Editing a nanobody against a RADIALIS-like protein

The target is a RADIALIS-like protein from rosid plants, possibly a single domain of it.

Target sequence: MASSSWTDEENKAFERALAVYDKDTPDRWHNVARATGGAKTPEEVKIQYELLVKDVKNIESGQVPFPNYTTIDND

Starting nanobody: QVQLQESGGGLVQAGGSLRLSCAKSGRFFLLIRMGWFRQAPGKEREFVAAITSIRGTTNYADSVKGRFTILRDKGMNTAYLQMNSLEPEDTAVYYCAAVYRRPSSRRLENFWGQGTQVTVSS

Co-folded model of the target and the binder:
Amino acid sequence: MASSSWTDEENKAFERALAVYDKDTPDRWHNVARATGGAKTPEEVKIQYELLVKDVKNIESGQVPFPNYTTIDND
Amino acid sequence: QVQLQESGGGLVQAGGSLRLSCAKSGRFFLLIRMGWFRQAPGKEREFVAAITSIRGTTNYADSVKGRFTILRDKGMNTAYLQMNSLEPEDTAVYYCAAVYRRPSSRRLENFWGQGTQVTVSS
């Protein structure tokens, strides 16, 4: 059973990689995966990105500033 | 744990400028939104400005629009609040706040800094 776990170093590298590889080119997710440290596949980094975008869009869609997400989780 | 530390506060004359910084340390969760709140004596903490990750969408309280600018660096380690045309009514403790997502879940968590005093003299 696969369990996706991200280390602090992988998270940091992933965020930096997204800033560098910010165009939707055919190589984007291959490059992001390599820059993240090589332990994540292109598919895994793309999924992580898509989850980030979803969370960002939810916040942008009219959420009040900094609601307490740790008490209520609708995911 | 994620820790936020503000800097850049101080005393400034009306019409002047200050730039606040918020540095993150500790765990490296994935940033969703980062922003600033302020609290004047005897008042509730109020929203000032925020910026989202990825898309960089900014929001400002009406009282600061056109005078304050929120920025963040590419590494998402530091957020800034550029405050121009300061007025005595801007006097408050300014708090950095951020929303992060834990990488292994959809749980979002809020973190707050300790605050930095901004005092605007007339």

The site spans helical stretches at target residues 8–19 and 48–60, plus neighbouring loops carrying Trp6 and Phe66. All structures and binding outcomes here are model predictions, and experiments might disagree. Numbering is sequential along each chain, with no antibody scheme. Edits are always in the nanobody, and each mutant is compared with the parent, the best design so far.

1. Q: What happens with alanine in place of Phe28 and glutamate in place of Arg33 in CDR1, plus threonine in place of Val99 in CDR3? A: Predicted affinity falls sharply, and no reliable complex emerges. In the parent, Arg33 and Val99 both lie against the target's Phe66. A carboxylate and a hydroxyl may suit that aromatic surface poorly.

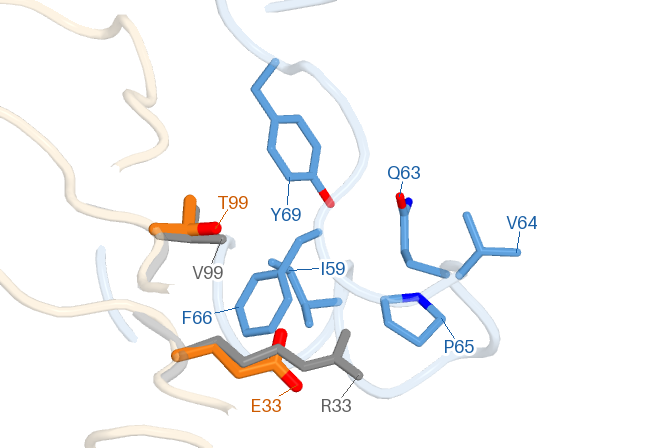
Glu33 and Thr99 overlaid on the parent's pose near target Ile59 and Phe66, with old side chains gray, new ones orange and target residues blue. The close-ups each come from a single predicted structure, whose polar contacts are dashed; the text goes by what most predictions agree on, which may be fewer bonds.

2. Q: How about phenylalanine in place of Leu30 and threonine in place of Ile32 in CDR1, with threonine in place of Ser53 in CDR2? A: This mutant is predicted to bind far worse, and its placement is uncertain. Leu30 normally nestles against target Phe14 and Leu52, and Ile32 against Val56 and Ile59. Extra bulk at one and polarity at the other could spoil this hydrophobic fit.

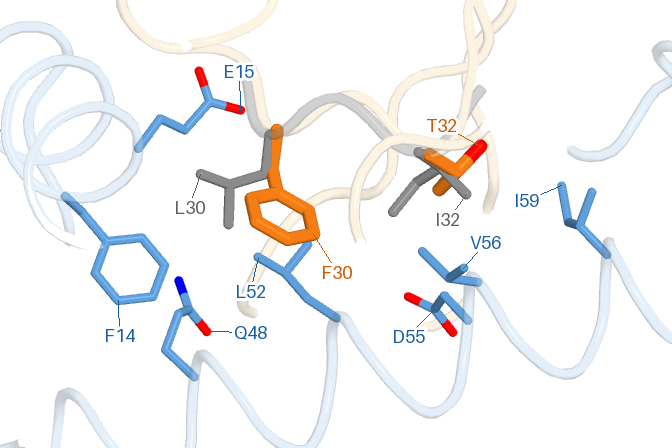
Phe30 and Thr32 overlaid on the parent's pose near target Phe14, Leu52, Val56 and Ile59.

3. Q: What of aspartate in place of Phe28 and asparagine in place of Phe29 in CDR1, with tyrosine in place of Thr57 in CDR2? A: It scores far below the parent, without a dependable pose. Aspartate would bring negative charge beside target Asp8, while tyrosine may be too long to reproduce Thr57's hydrogen bond to target Glu60.

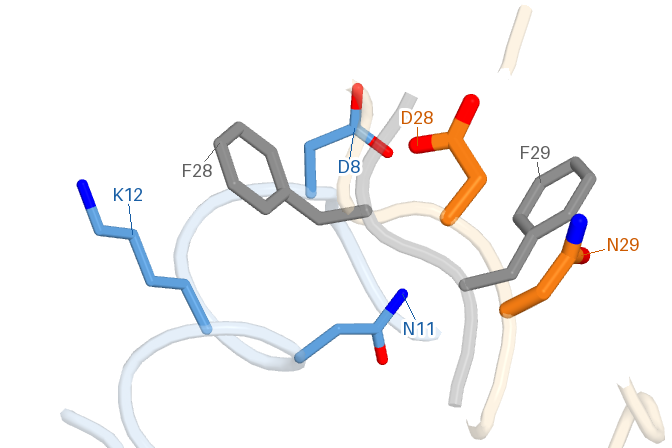
Asp28 and Asn29 overlaid on the parent's pose near target Asp8, Asn11 and Lys12.

4. Q: What follows from asparagine in place of Phe28, glycine in place of Arg33 and, in CDR3, asparagine in place of Ser104? A: Predicted affinity rises, and this becomes the parent. Asn28 keeps the backbone hydrogen bonds to target Asp8 and Asn11, while Gly33 gives up packing on target Ile59 and Phe66. Where serine only grazed the target, Asn104 hydrogen-bonds to its Ser5 and its Trp6 backbone. The longer amide plausibly helps, though no edit is isolated.

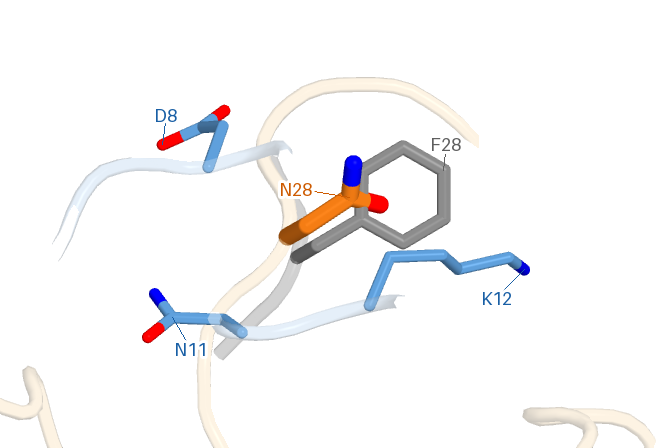
Asparagine in place of Phe28, beside target Asp8, Asn11 and Lys12.

5. Q: And glycine in place of Asn28, threonine in place of Ser53 and, in CDR3, phenylalanine in place of Arg106? A: The mutant is predicted to bind worse. Gly28 loses its hold on target Asp8 and Lys12, and Asn104 its bond to target Ser5. Thr53 gains packing on target Leu52, apparently too little to compensate, and Phe106 hardly reaches the target.

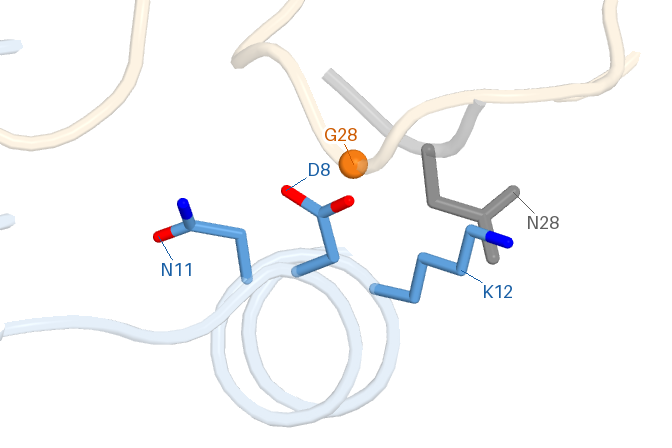
Glycine in place of Asn28, beside target Asp8, Asn11 and Lys12.

6. Q: What comes of phenylalanine in place of Leu30, serine in place of Asn104 and, in CDR2, glycine in place of Arg55? A: Predicted affinity falls steeply. Phe30 gains target Trp6 and Leu52 but leaves Glu15. Gly55 loses arginine's packing and salt bridge with target Glu60, and Ser104 loses the bonds to target Ser5 and Trp6. Their shares of the drop cannot be separated.

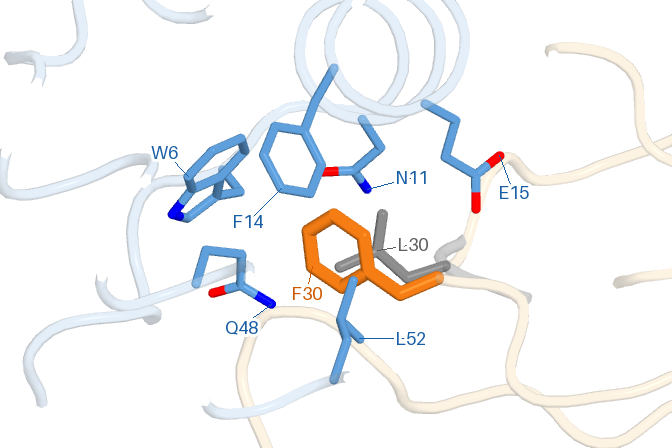
Phenylalanine in place of Leu30, among target Trp6, Phe14, Glu15 and Leu52.

7. Q: What does isoleucine in place of Pro103 do in CDR3? A: It scores above the parent and is carried forward. The branched side chain keeps target Trp6 and Asn11 and adds Thr7 and Asp8. Nearby, Arg101 gains packing on target Leu51 and Arg106 a salt bridge to target Asp55, so the loop may also settle better.

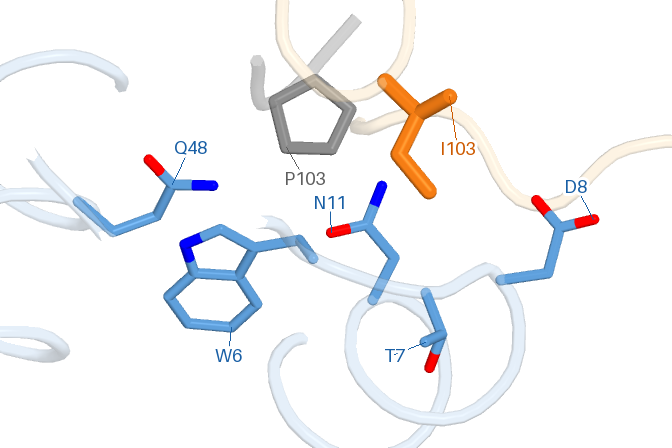
Isoleucine in place of Pro103, beside target Trp6, Thr7, Asp8 and Asn11.

8. Q: What about proline in place of Ile103, glycine in place of Arg106 and isoleucine in place of Leu108, all in CDR3? A: Predicted affinity rises, and this mutant takes over as parent. Pro103 retreats to target Trp6 and Asn11, Gly106 drops the salt bridge, and Ile108 keeps target Asp55 but leaves Tyr69 and Ile72. Arg101 gains target Leu52, yet these mostly lost contacts do not explain the improvement. Since proline alone fared worse than isoleucine, the benefit probably involves 106, 108 or both.

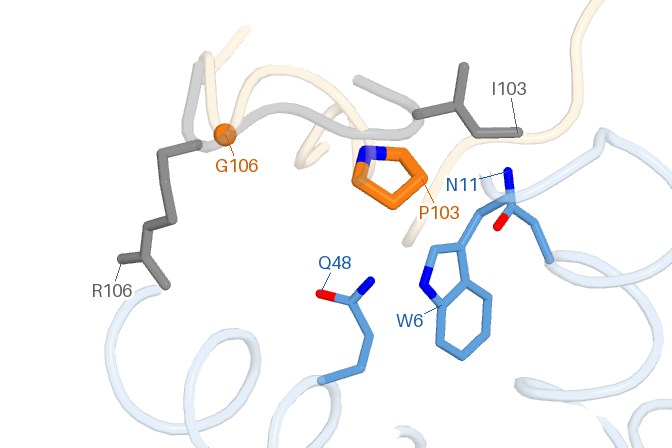
Proline in place of Ile103 and glycine in place of Arg106, with the old binder overlaid on the new pose near target Trp6, Asn11 and Gln48.

9. Q: How does lysine in place of Arg101 fare in CDR3? A: It is predicted to bind worse. Lysine keeps the salt bridge to target Asp55 but loses the hydrogen bond to Gln48 and packing on Leu51 and Leu52. Arginine's broad, flat guanidinium group seems to offer more than charge.

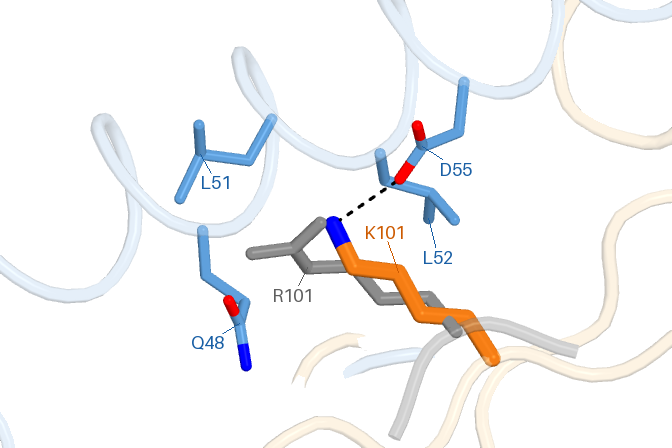
Lysine in place of Arg101, near target Gln48, Leu51, Leu52 and Asp55.

10. Q: What is the effect of tyrosine in place of Ser53? A: Predicted affinity falls. Both side chains merely brush target Val56. Elsewhere, some packing is gained and Asn28 loses a bond to the backbone of target Asp8, so the contacts give no clear explanation.

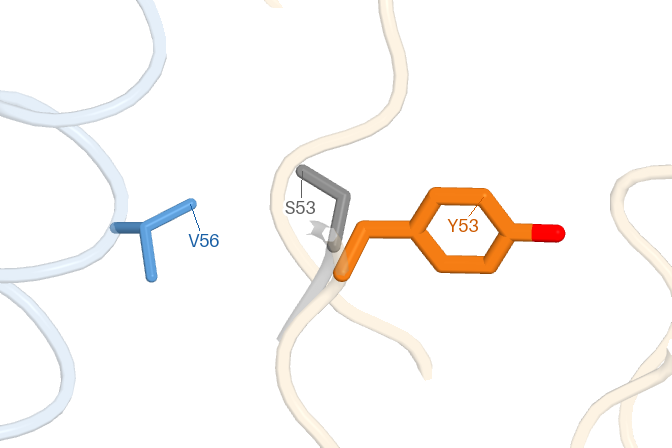
Tyrosine in place of Ser53, near target Val56.

11. Q: What about valine in place of CDR2's Ile54, aspartate in place of Val99 and phenylalanine in place of Asn104? A: The result scores far below the parent, with no trustworthy pose. Valine may reach target Tyr49 and Leu52 less well, aspartate would put charge against Ile59 and Phe66, and phenylalanine's ring cannot hydrogen-bond to the Trp6 backbone.

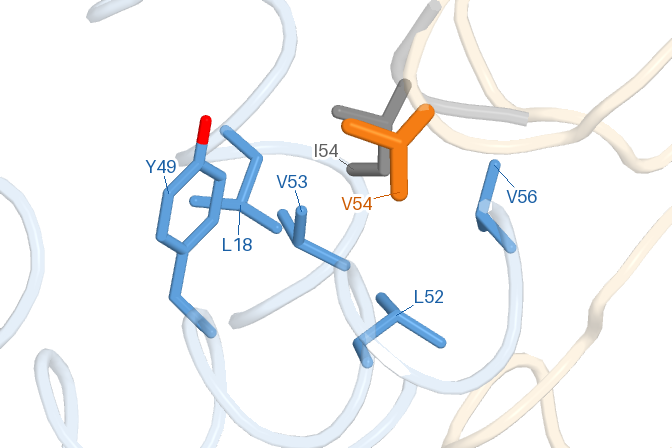
Val54 overlaid on the parent's pose near target Tyr49, Leu52 and Val53.

12. Q: How do serine in place of Thr52 and isoleucine in place of Thr57 in CDR2 combine with isoleucine in place of Asn104? A: Binding is predicted to be much worse. Ser52 still hydrogen-bonds to target Glu60 but loses Val56. Ile57, lacking a hydroxyl, only packs on that glutamate, and Ile104 forfeits the bond to target Trp6. Arg101 also loses its bond to target Gln48. Together, these polar losses likely matter.

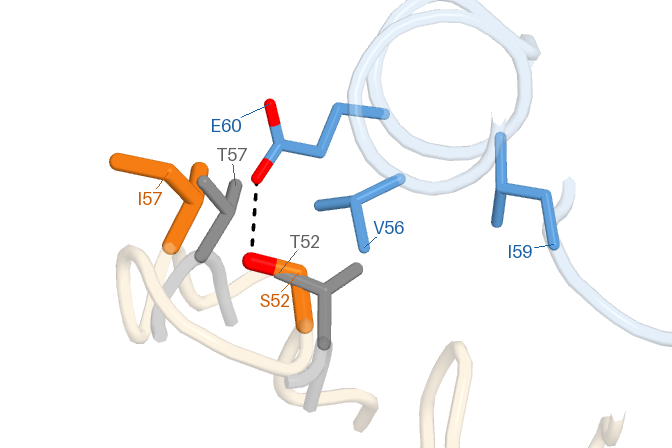
Serine in place of Thr52 and isoleucine in place of Thr57, near target Val56, Ile59 and Glu60.

13. Q: What happens with tyrosine in place of Leu30, histidine in place of Thr52 and phenylalanine in place of Ile54? A: Predicted affinity falls a long way, and the model cannot place the nanobody with confidence. Rings may crowd the spots that smaller residues fill against target Phe14, Val56 and Tyr49.

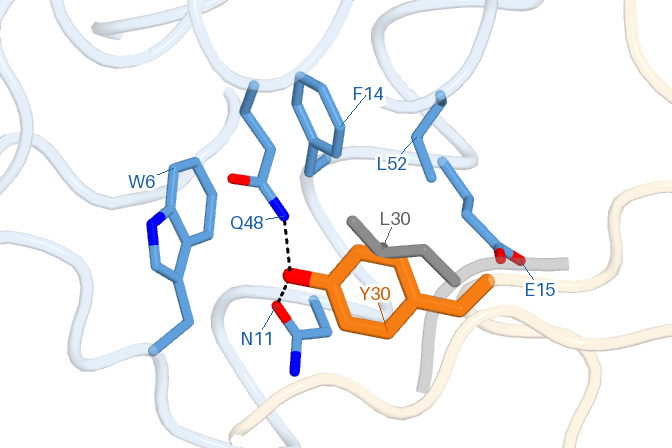
Tyrosine in place of Leu30, near target Phe14, Glu15, Gln48 and Leu52.

14. Q: And aspartate in place of CDR1's Leu31, phenylalanine in place of Ile54 and tyrosine in place of Arg55? A: This mutant is predicted to bind far worse, with no convincing pose. Leu31's backbone bonds to target Glu15, which an aspartate there might repel. The neighbouring rings could also crowd the target helix around Leu52 and Val56.

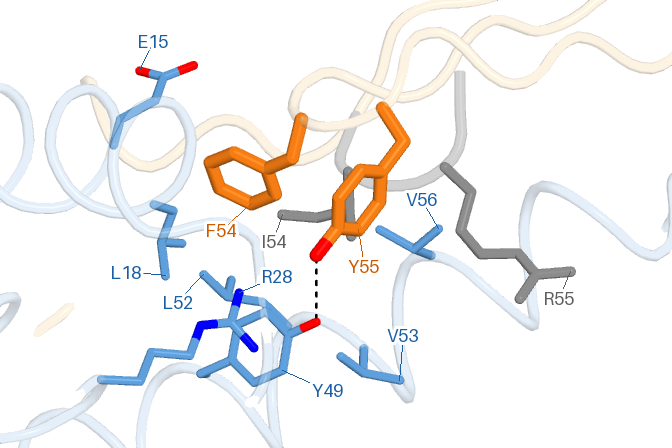
Phenylalanine in place of Ile54 and tyrosine in place of Arg55, near target Tyr49, Leu52 and Val56.

15. Q: What does lysine in place of Arg55 do? A: It scores about level with the parent, which is retained. Lysine makes no lasting contact, giving up packing and the salt bridge to target Glu60. Escaping repulsion from target Lys57 may offset this, as may Ile54's new packing on target Val53.

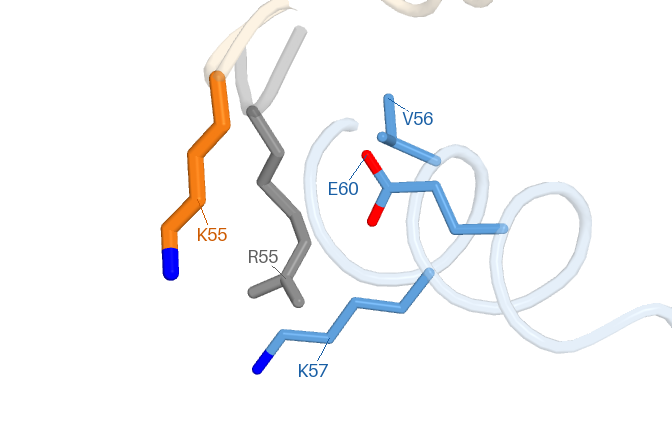
Lysine in place of Arg55, near target Val56, Lys57 and Glu60.

16. Q: What about alanine in place of Asn28, alanine in place of Gly33 and serine in place of Asn104? A: Predicted affinity falls. Ala28 keeps its backbone bonds but loses asparagine's bond to the backbone of target Asp8, while Ser104 lets go of target Ser5 and Trp6. Bonds to target Glu15 and Gln48 vanish elsewhere. These losses apparently outweigh Ala33's new packing on target Phe66.

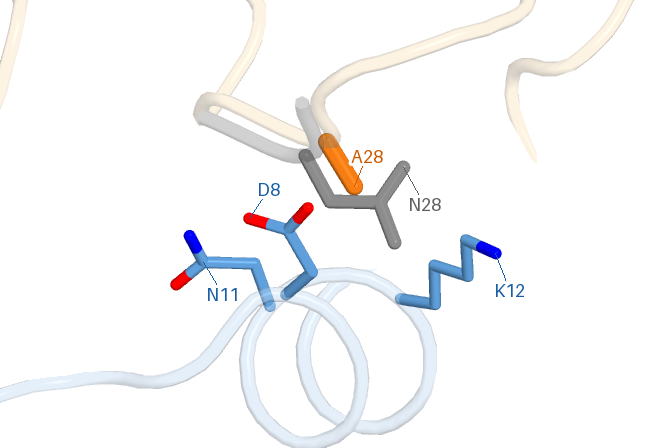
Alanine in place of Asn28, beside target Asp8, Asn11 and Lys12.

The best design is mutant 8, carrying Asn28, Gly33, Asn104, Gly106 and Ile108. It is predicted to bind far better than the starting nanobody, with a confidently modelled interface.

Final sequence: QVQLQESGGGLVQAGGSLRLSCAKSGRNFLLIGMGWFRQAPGKEREFVAAITSIRGTTNYADSVKGRFTILRDKGMNTAYLQMNSLEPEDTAVYYCAAVYRRPNSGRIENFWGQGTQVTVSS

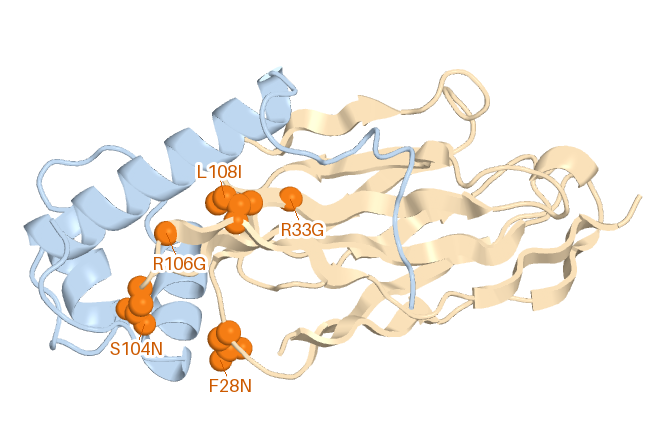
The final complex, with the target pale blue, the binder pale orange and side chains that differ from the start as orange spheres.

For this target, the predictions favor moderately sized aliphatic side chains at the centre of the interface. The binder's Leu30 covers target Phe14 and Leu52, its Ile32 covers Val56 and Ile59, its Ile54 covers Tyr49 and Leu52, and its Val99 covers Ile59 and Phe66.

Around them, the predictions favor hydrogen-bonding side chains: asparagines at binder positions 28 and 104 for the target's Asp8 and Trp6 backbone, and threonines at 52 and 57 for its Glu60. Binder position 101 prefers arginine, which joins target Gln48 and Asp55, whereas 55 tolerates lysine. Position 103 accommodates isoleucine or proline.

The models discourage tyrosine at binder position 53 and lysine at 101. They also disfavor rings at 30, 52 and 54, acidic residues at 28, 31, 33 and 99, and loss of Asn104, though that evidence comes only from combined edits.